Nanobody side chains at a helical site on Csm2

How does a binder cover greasy side chains when charged ones sit right beside them? That was the problem on Csm2, a bacterial CRISPR system Cms protein. The site was mostly helical, with phenylalanine and leucine among glutamate and lysine. Burying nonpolar surface generally pays, while taking water from a charge without supplying a partner costs energy.

Target sequence, possibly a single domain: MTVFNLWKDREKGLIDPLLFSETAEKFAREIGGEGKKGRNLNKGTQLRRFFDEIVRLQSQAKNDAEKWSNLLPYIHMLVSKAAYAEGRKLVSSSFVDLIKSGINQIETPRDLNVFTNFFESFMGFYKLYGPN

Starting nanobody (VHH), 113 residues: DVQLQASGGGSVQAGGSLRLSCVASQNILEFHLMGWYRQVPGSQRERVALIAPRFTNYAGSVEGRFTISRDNAKNSIYLQMNNLKPEDSAVYYCRAISKRQYWGQGTQVTVSS

The two are predicted to dock like this:
């Protein structure tokens, strides 16, 4: 199982120091490499749909913090959407594990912000390592 | 073709400051991720700082002392390095990532005790 931590210490607010850099690049290499070996697997446009949805949910959370409990189920729905895309062979199990690991750590808007920044860094490296 | 020109290195006493510059030959808004890396002889390049549209990121050893920034009008990124230590001595490289990656030539930073 591909697992990473958003936080080094959640209670102290210490983000994992490698999260936005070495960790994001490692996943981009792994998932991009799988995409280059598969047909229509892990295309950048497909993965960007997940990133765009995370950014949209982050924006909603920033605009109305009082509605966080209403947003949380839709954040977790992304796990189901990733599993559906996996079933259609559009994304790899490695990408699903990335989504599950990240989303399962989201309990507060601050967690969502950290995950969104991680995903942005991942997508930046994915331009380099992903399939055309 | 994209060219990155890094400058601003030099020699400084411990506790001093330097500012590195990296000028791109094209609009830096086209890069999804830019950053500074450093390398000492015999080691791999290590990340110092990254900058993306929504965040900046630093290696733990430089956090609080170094600041990455960008100036879109000048097609440049910068690394402000304060409270320099001898262990910061290295060749510093800028990196830009789009569908390809680009590296600047190195600029030497030397910090004496």
């Amino acid at each position: 199982m591909t697992v990473f931590n958003l936080w080094k210490d959640r209670e102290k607010g210490l983000i994992d120091p490698l999260l936005f850099s070495e960790t994001a690049e490692k996943f981009a290499r792994e998932i991009g490499g799988e995409g280059k070996k598969g047909r229509n697997l892990n295309k950048g446009t497909q993965l960007r749909r997940f990133f765009d949805e995370i950014v949209r949910l982050q924006s909603q959370a920033k605009n109305d913090a009082e509605k966080w409990s209403n947003l949380l189920p839709y954040i977790h729905m992304l796990v189901s959407k990733a599993a559906y895309a996996e079933g259609r062979k559009l994304v790899s199990s490695s990408f699903v594990d990335l989504i599950k690991s990240g989303i399962n750590q989201i309990e507060t808007p601050r967690d969502l912000n950290v995950f969104t920044n991680f995903f942005e860094s991942f997508m930046g490296f994915y331009k380099l390592y992903g399939p055309n | 073709d994209v060219q990155l020109q890094a400058s601003g290195g030099g020699s400084v006493q411990a506790g001093g400051s330097l500012r590195l510059s990296c000028v791109a030959s094209q609009n830096i808004l086209e890069f999804h991720l830019m950053g500074w890396y450093r390398q000492v002889p015999g080691s791999q390049r290590e990340r110092v700082a990254l900058i993306a549209p929504r965040f900046t990121n630093y290696a733990g050893s430089v956090e609080g002392r170094f600041t990455i920034s960008r100036d879109n009008a000048k097609n440049s990124i910068y690394l402000q390095m304060n409270n320099l230590k001898p262990e910061d001595s290295a060749v510093y490289y800028c990196r830009a990532i789009s569908k390809r990656q680009y590296w600047g030539q190195g600029t030497q930073v030397t910090v004496s005790s």

All structures and binding effects here were inferred by computation, and none was measured. Residues are numbered sequentially along each chain, without an antibody numbering scheme. A script chose the swaps, all in the binder, and each round was compared with the parent sequence, meaning the best design up to then.

Round 1. Following S98L in CDR3, the binder was predicted to bind much more weakly. Ser98 had only grazed the target's Lys127 and Leu128, and the leucine variant could not be placed reliably. Such light contacts did not explain so large a loss, though the loop may have had little room for a bigger residue. Serine stayed.

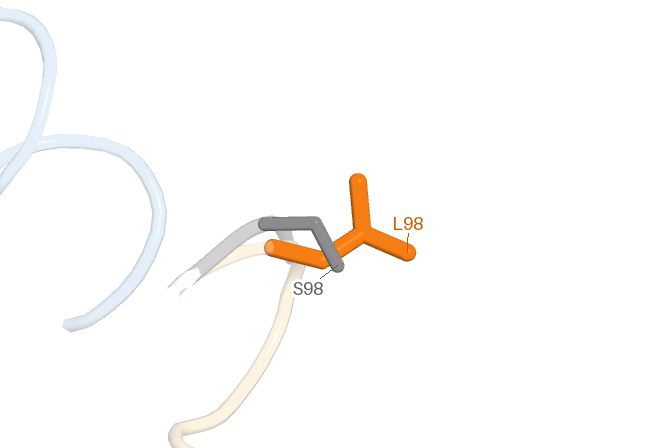
The S98L swap, with no target residue near enough to draw; close-ups show the old side chain in gray, the new one in orange and target residues in blue. The close-ups each come from a single predicted structure, whose polar contacts are dashed; the text goes by what most predictions agree on, which may be fewer bonds.

Round 2. L50E, in CDR2, came out as a large predicted regression from the parent sequence. Leu50 had rested against the target's Ser21, and with glutamate no dependable binding arrangement emerged. A plausible reading was that a carboxylate had been pushed into a sheltered spot better suited to a nonpolar side chain. The swap was dropped.

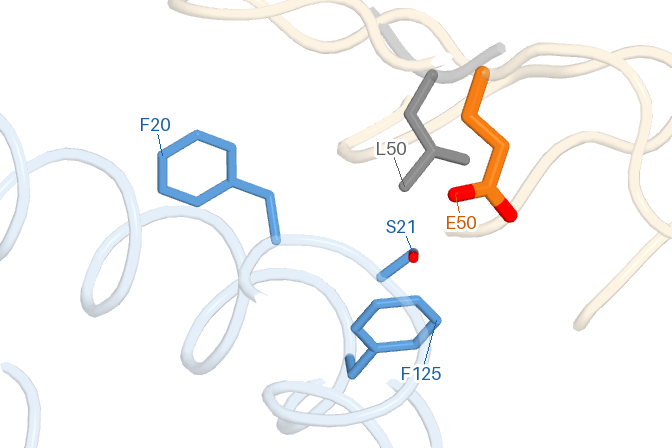
L50E beside the target's Phe20, Ser21 and Phe125.

Round 3. The modelled grip of the F55V variant loosened. Phe55 in CDR2 had spread its ring across the target's Phe20, Asn117, Glu120 and Ser121, whereas the valine variant's position was uncertain. Valine is hydrophobic too, but was probably too short to cover that surface, and phenylalanine was retained.

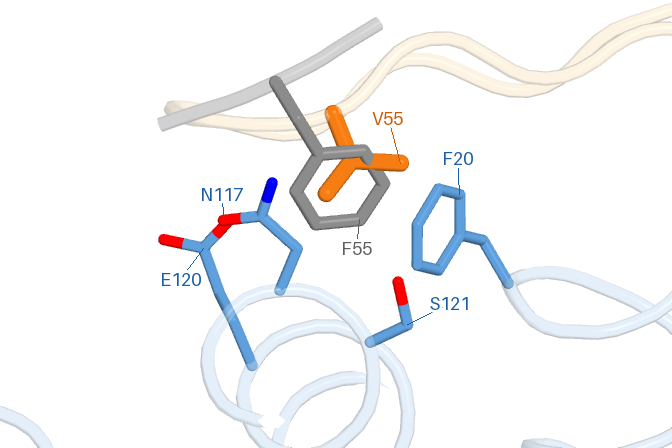
F55V with target residues Phe20, Asn117, Glu120 and Ser121.

Round 4. With R54D, predicted binding was far weaker. Arg54 in CDR2 had leaned on the target's Val55 and Glu120, holding the latter through a salt bridge and a backbone hydrogen bond. The variant gave no trustworthy complex. Aspartate would have shortened the reach and set acid against acid, a likely reason for the loss. Arginine remained.

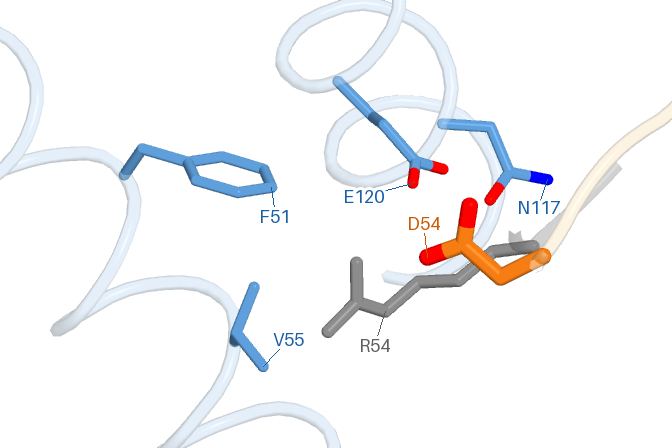
R54D, with the variant overlaid on the earlier design's pose, near target residues Phe51, Val55, Asn117 and Glu120.

Round 5. F55G marked a steep computed step down from the parent sequence and was discarded. Glycine removed the ring that had covered the target's Phe20, Asn117, Glu120 and Ser121, and the model found no convincing placement. Its poorer showing than valine suggested that bulk mattered here, although added backbone flexibility could also have contributed.

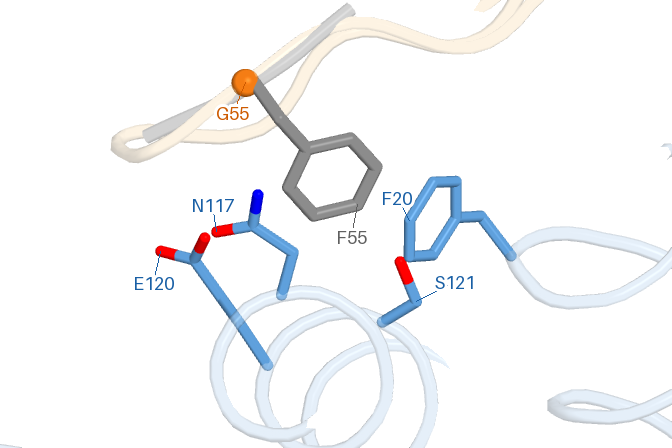
F55G facing the target's Phe20, Asn117, Glu120 and Ser121.

Round 6. The predicted grip of the Q101E variant neither tightened nor loosened appreciably. Gln101 in CDR3 had lain against the target's Leu128, and glutamate did the same. The two are nearly identical in shape, so this contact seemed to rely on their shared carbon stem more than on the polar tip. The parent sequence kept glutamine.

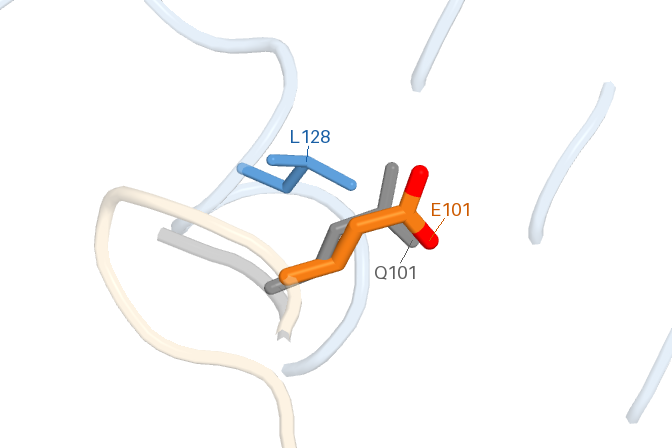
Q101E next to the target's Leu128.

Round 7. After E30I in CDR1, the binder was expected to bind about as strongly as before. Neither glutamate nor isoleucine made lasting contact with the target, so the extra hydrophobic surface apparently had nothing to cover. The binder's framework residue Arg47 lost its hydrogen bond to the backbone of target Pro17, at no evident cost. The swap was not adopted.

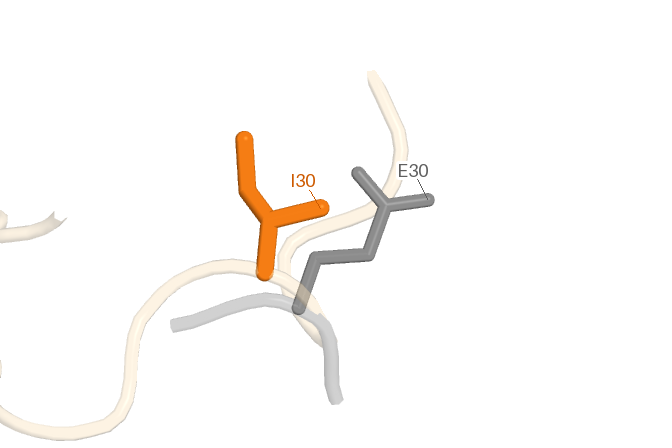
E30I, with no target residue within drawing range.

Round 8. R95S fell far behind the parent sequence in predicted binding. Arg95 in CDR3 had formed a salt bridge with the target's Glu25, and the serine variant had no well-defined place on the target. Serine offered neither the length nor the positive charge for that pairing, which probably explained the loss. Arginine was kept.

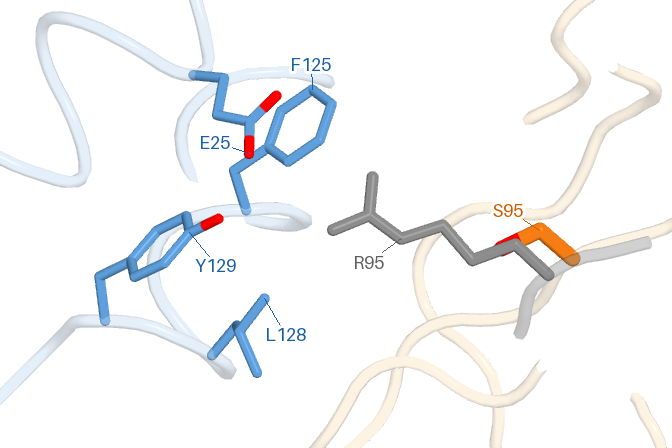
R95S among target residues Glu25, Phe125, Leu128 and Tyr129.

Round 9. The computed hold of the R95L variant slackened sharply, and it was set aside. Again the binder gave up its salt bridge to target Glu25, and again the modelled complex was unreliable. Leucine might have seemed a fair match for the nearby target residues Phe125, Leu128 and Tyr129, but nonpolar bulk apparently could not replace the ion pair.

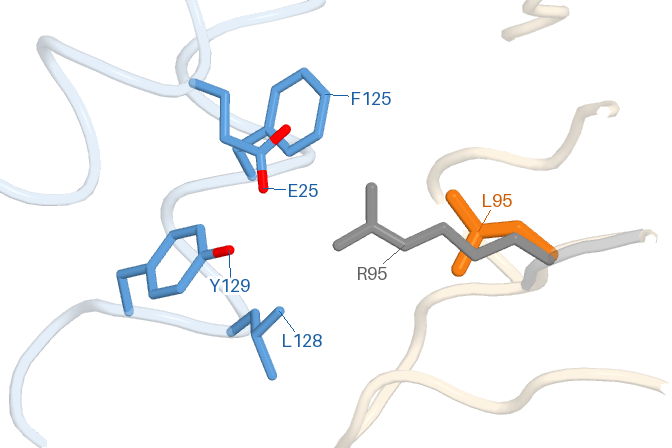
R95L, superimposed on the earlier design's pose, with the target's Glu25, Phe125, Leu128 and Tyr129.

Round 10. Following L33I in CDR1, the binder was predicted to bind more strongly. Leu33 had touched only the target's Phe125, while isoleucine also reached Ser121 and Gly124. The binder's His32 settled against Gly124 as well, although its Arg54 left target Val55. Glycine exposes the helix backbone, and isoleucine, branching closer to its own main chain, probably fitted that shallow surface better. This variant became the parent sequence.

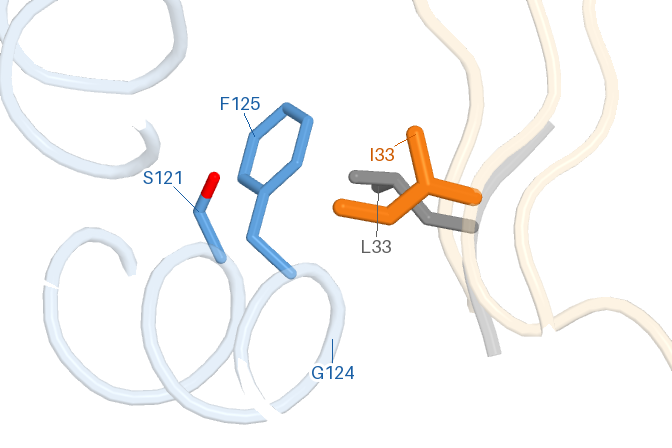
L33I against the target's Ser121, Gly124 and Phe125.

Round 11. A52L, in CDR2, was a predicted improvement on the new parent sequence. Ala52 had made no consistent contact, whereas leucine reached the target's Glu120 and Ser121. The binder's Ile33 and Phe55 both came off Ser121, so the packing was partly redistributed. Leucine likely filled space that alanine had left empty, since even polar residues present carbon atoms to lean on. L33I+A52L was carried forward.

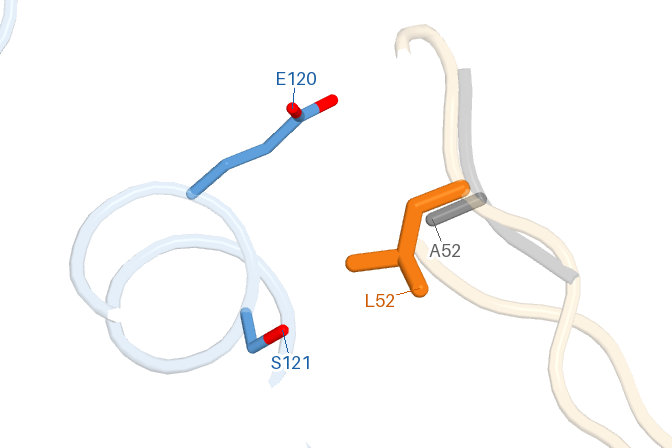
A52L alongside the target's Glu120 and Ser121.

Round 12. The modelled grip of the I33Q variant loosened greatly. Ile33 had covered the target's Gly124 and Phe125, and glutamine kept only Phe125. The binder's Arg47 lost a salt bridge to target Glu22. Its Arg54 regained target Val55, gave up a hydrogen bond to Gln58 and moved away from the like charge of Lys62. Amid these mixed shifts, the simplest inference was that a polar amide suited this patch poorly. Isoleucine stayed.

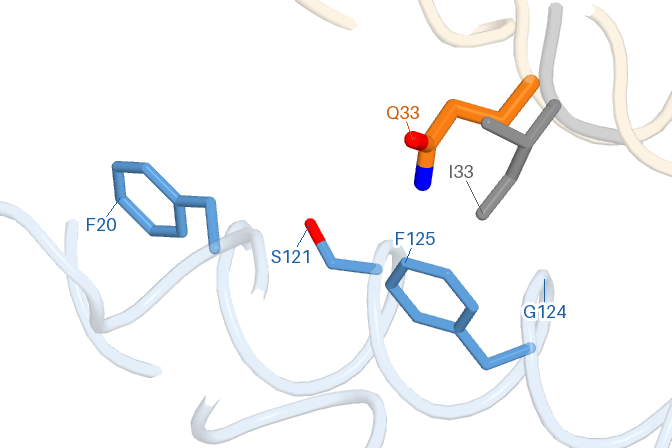
I33Q with target residues Phe20, Ser121, Gly124 and Phe125.

Round 13. With Q101E, now added to L33I+A52L, predicted binding was essentially unchanged. Glutamate again took over glutamine's contact with the target's Leu128. The position thus appeared to accept a negative charge in both backgrounds without profiting from it, and the parent sequence stood.

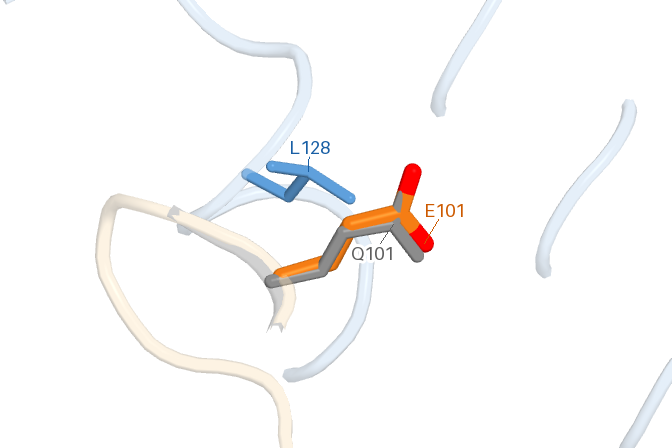
Q101E and the target's Leu128.

Round 14. L52N was a computed regression from the parent sequence. Leucine had sat firmly on the target's Glu120 and Ser121, which asparagine merely brushed. The binder's Arg54 gained a hydrogen bond to target Asn117 but lost its backbone hydrogen bond to Glu120. Binder Phe55 also left Glu120, and binder Lys99 left target Lys127. As with alanine, a smaller residue seemed to underfill the space, so leucine was retained.

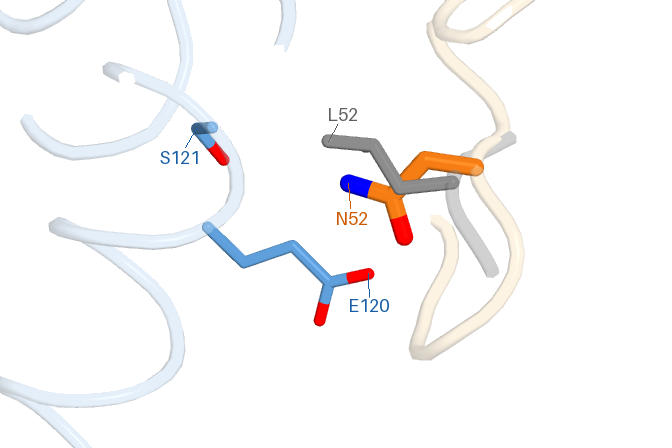
L52N near the target's Glu120 and Ser121.

Round 15. The predicted grip of the S98L variant, this time built on L33I+A52L, weakened severely. In this parent sequence Ser98 formed a main-chain hydrogen bond with the backbone of target Leu128. Leucine lost that bond and only skimmed Lys127 and Leu128. The binder's Lys99 came away from Lys127, while its Arg54 picked up target Val55. Since the bond did not use serine's hydroxyl, the larger side chain had probably disturbed how the loop sat. The swap was rejected.

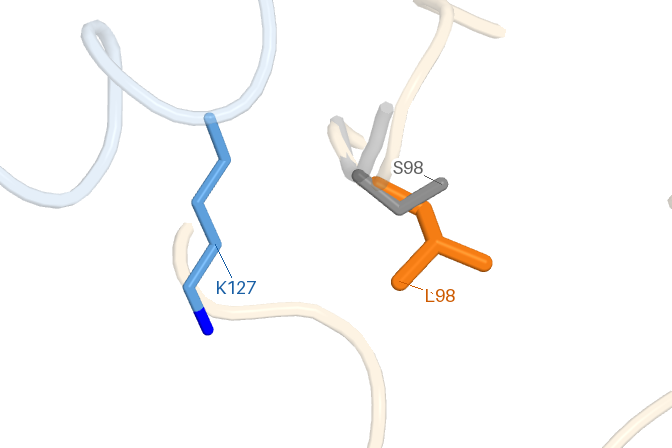
S98L beside the target's Lys127.

Round 16. After R95P, the binder was expected to bind much more weakly, and the parent sequence was kept. Proline made no stable contact where arginine had paired with target Glu25, and the binder's Lys99 lost touch with target Lys127. Proline may have strained the backbone, but serine and leucine had also fared badly, which pointed to the missing salt bridge as the common cause.

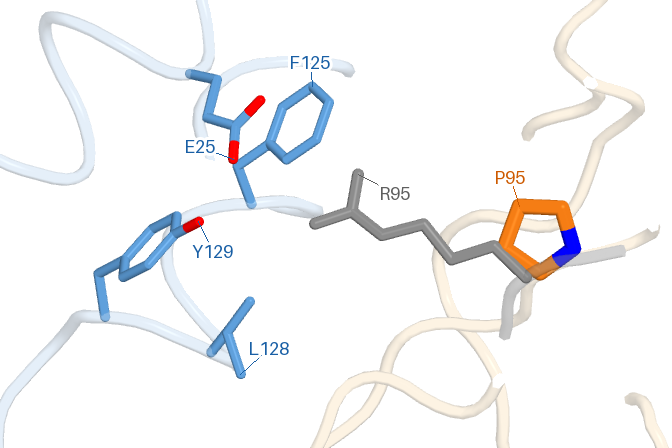
R95P with the target's Glu25, Phe125, Leu128 and Tyr129.

Round 17. L50M was a predicted advance on the parent sequence and was adopted. Methionine preserved leucine's contact with the target's Ser21 and extended to Phe125, while the binder's Arg54 returned to target Val55. A longer, flexible chain with a polarizable sulfur makes a good neighbor for an aromatic ring. Taken with the glutamate result, this suggested a position that rewarded nonpolar reach.

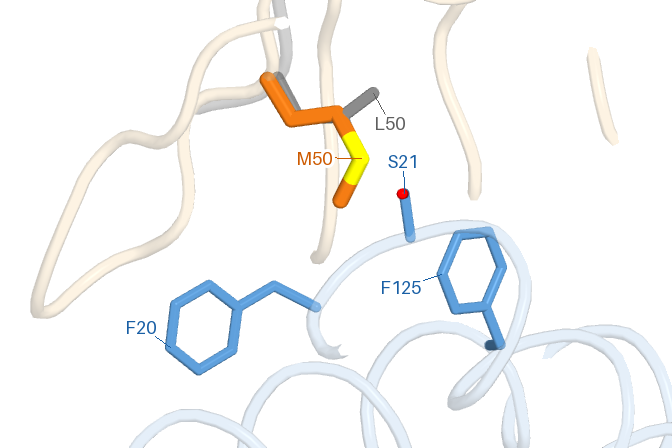
L50M with target residues Phe20, Ser21 and Phe125.

The best design overall was L33I+A52L+L50M. It was predicted to bind far better than the starting nanobody, and its interface was modelled with confidence.

Final sequence: DVQLQASGGGSVQAGGSLRLSCVASQNILEFHIMGWYRQVPGSQRERVAMILPRFTNYAGSVEGRFTISRDNAKNSIYLQMNNLKPEDSAVYYCRAISKRQYWGQGTQVTVSS

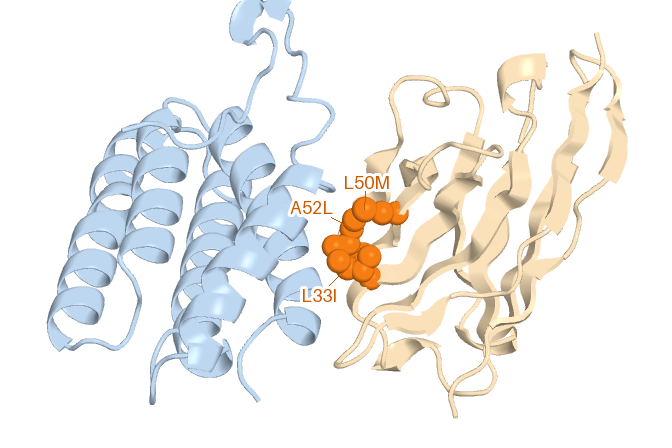
The whole final complex, with the target in pale blue, the binder in pale orange and side chains that differ from the start as orange spheres.

For this target, the predictions favored well-fitted nonpolar side chains along the helical stretch from Glu120 to Phe125. On the binder, that meant branched Ile33 over target Gly124 and Phe125, Leu52 against Glu120 and Ser121, and flexible Met50 spanning Ser21 and Phe125. They also favored the large ring of binder Phe55 across target Phe20, Asn117 and Glu120.

Alongside that packing, they favored long, positive partners for the target's acids: binder Arg54 for Glu120 and binder Arg95 for Glu25. Binder position 98 did better with small serine, whose backbone met target Leu128. Binder His32, Arg47, Asn57, Ile97 and Lys99 also touched the target but were never swapped, so their preferences remained untested. The swaps at binder positions 30 and 101 made little difference.

The changes to avoid, on these predictions, were polar or charged replacements at binder positions 33, 50 and 52, shrinking Phe55, enlarging Ser98, and removing or reversing the charge of Arg54 or Arg95.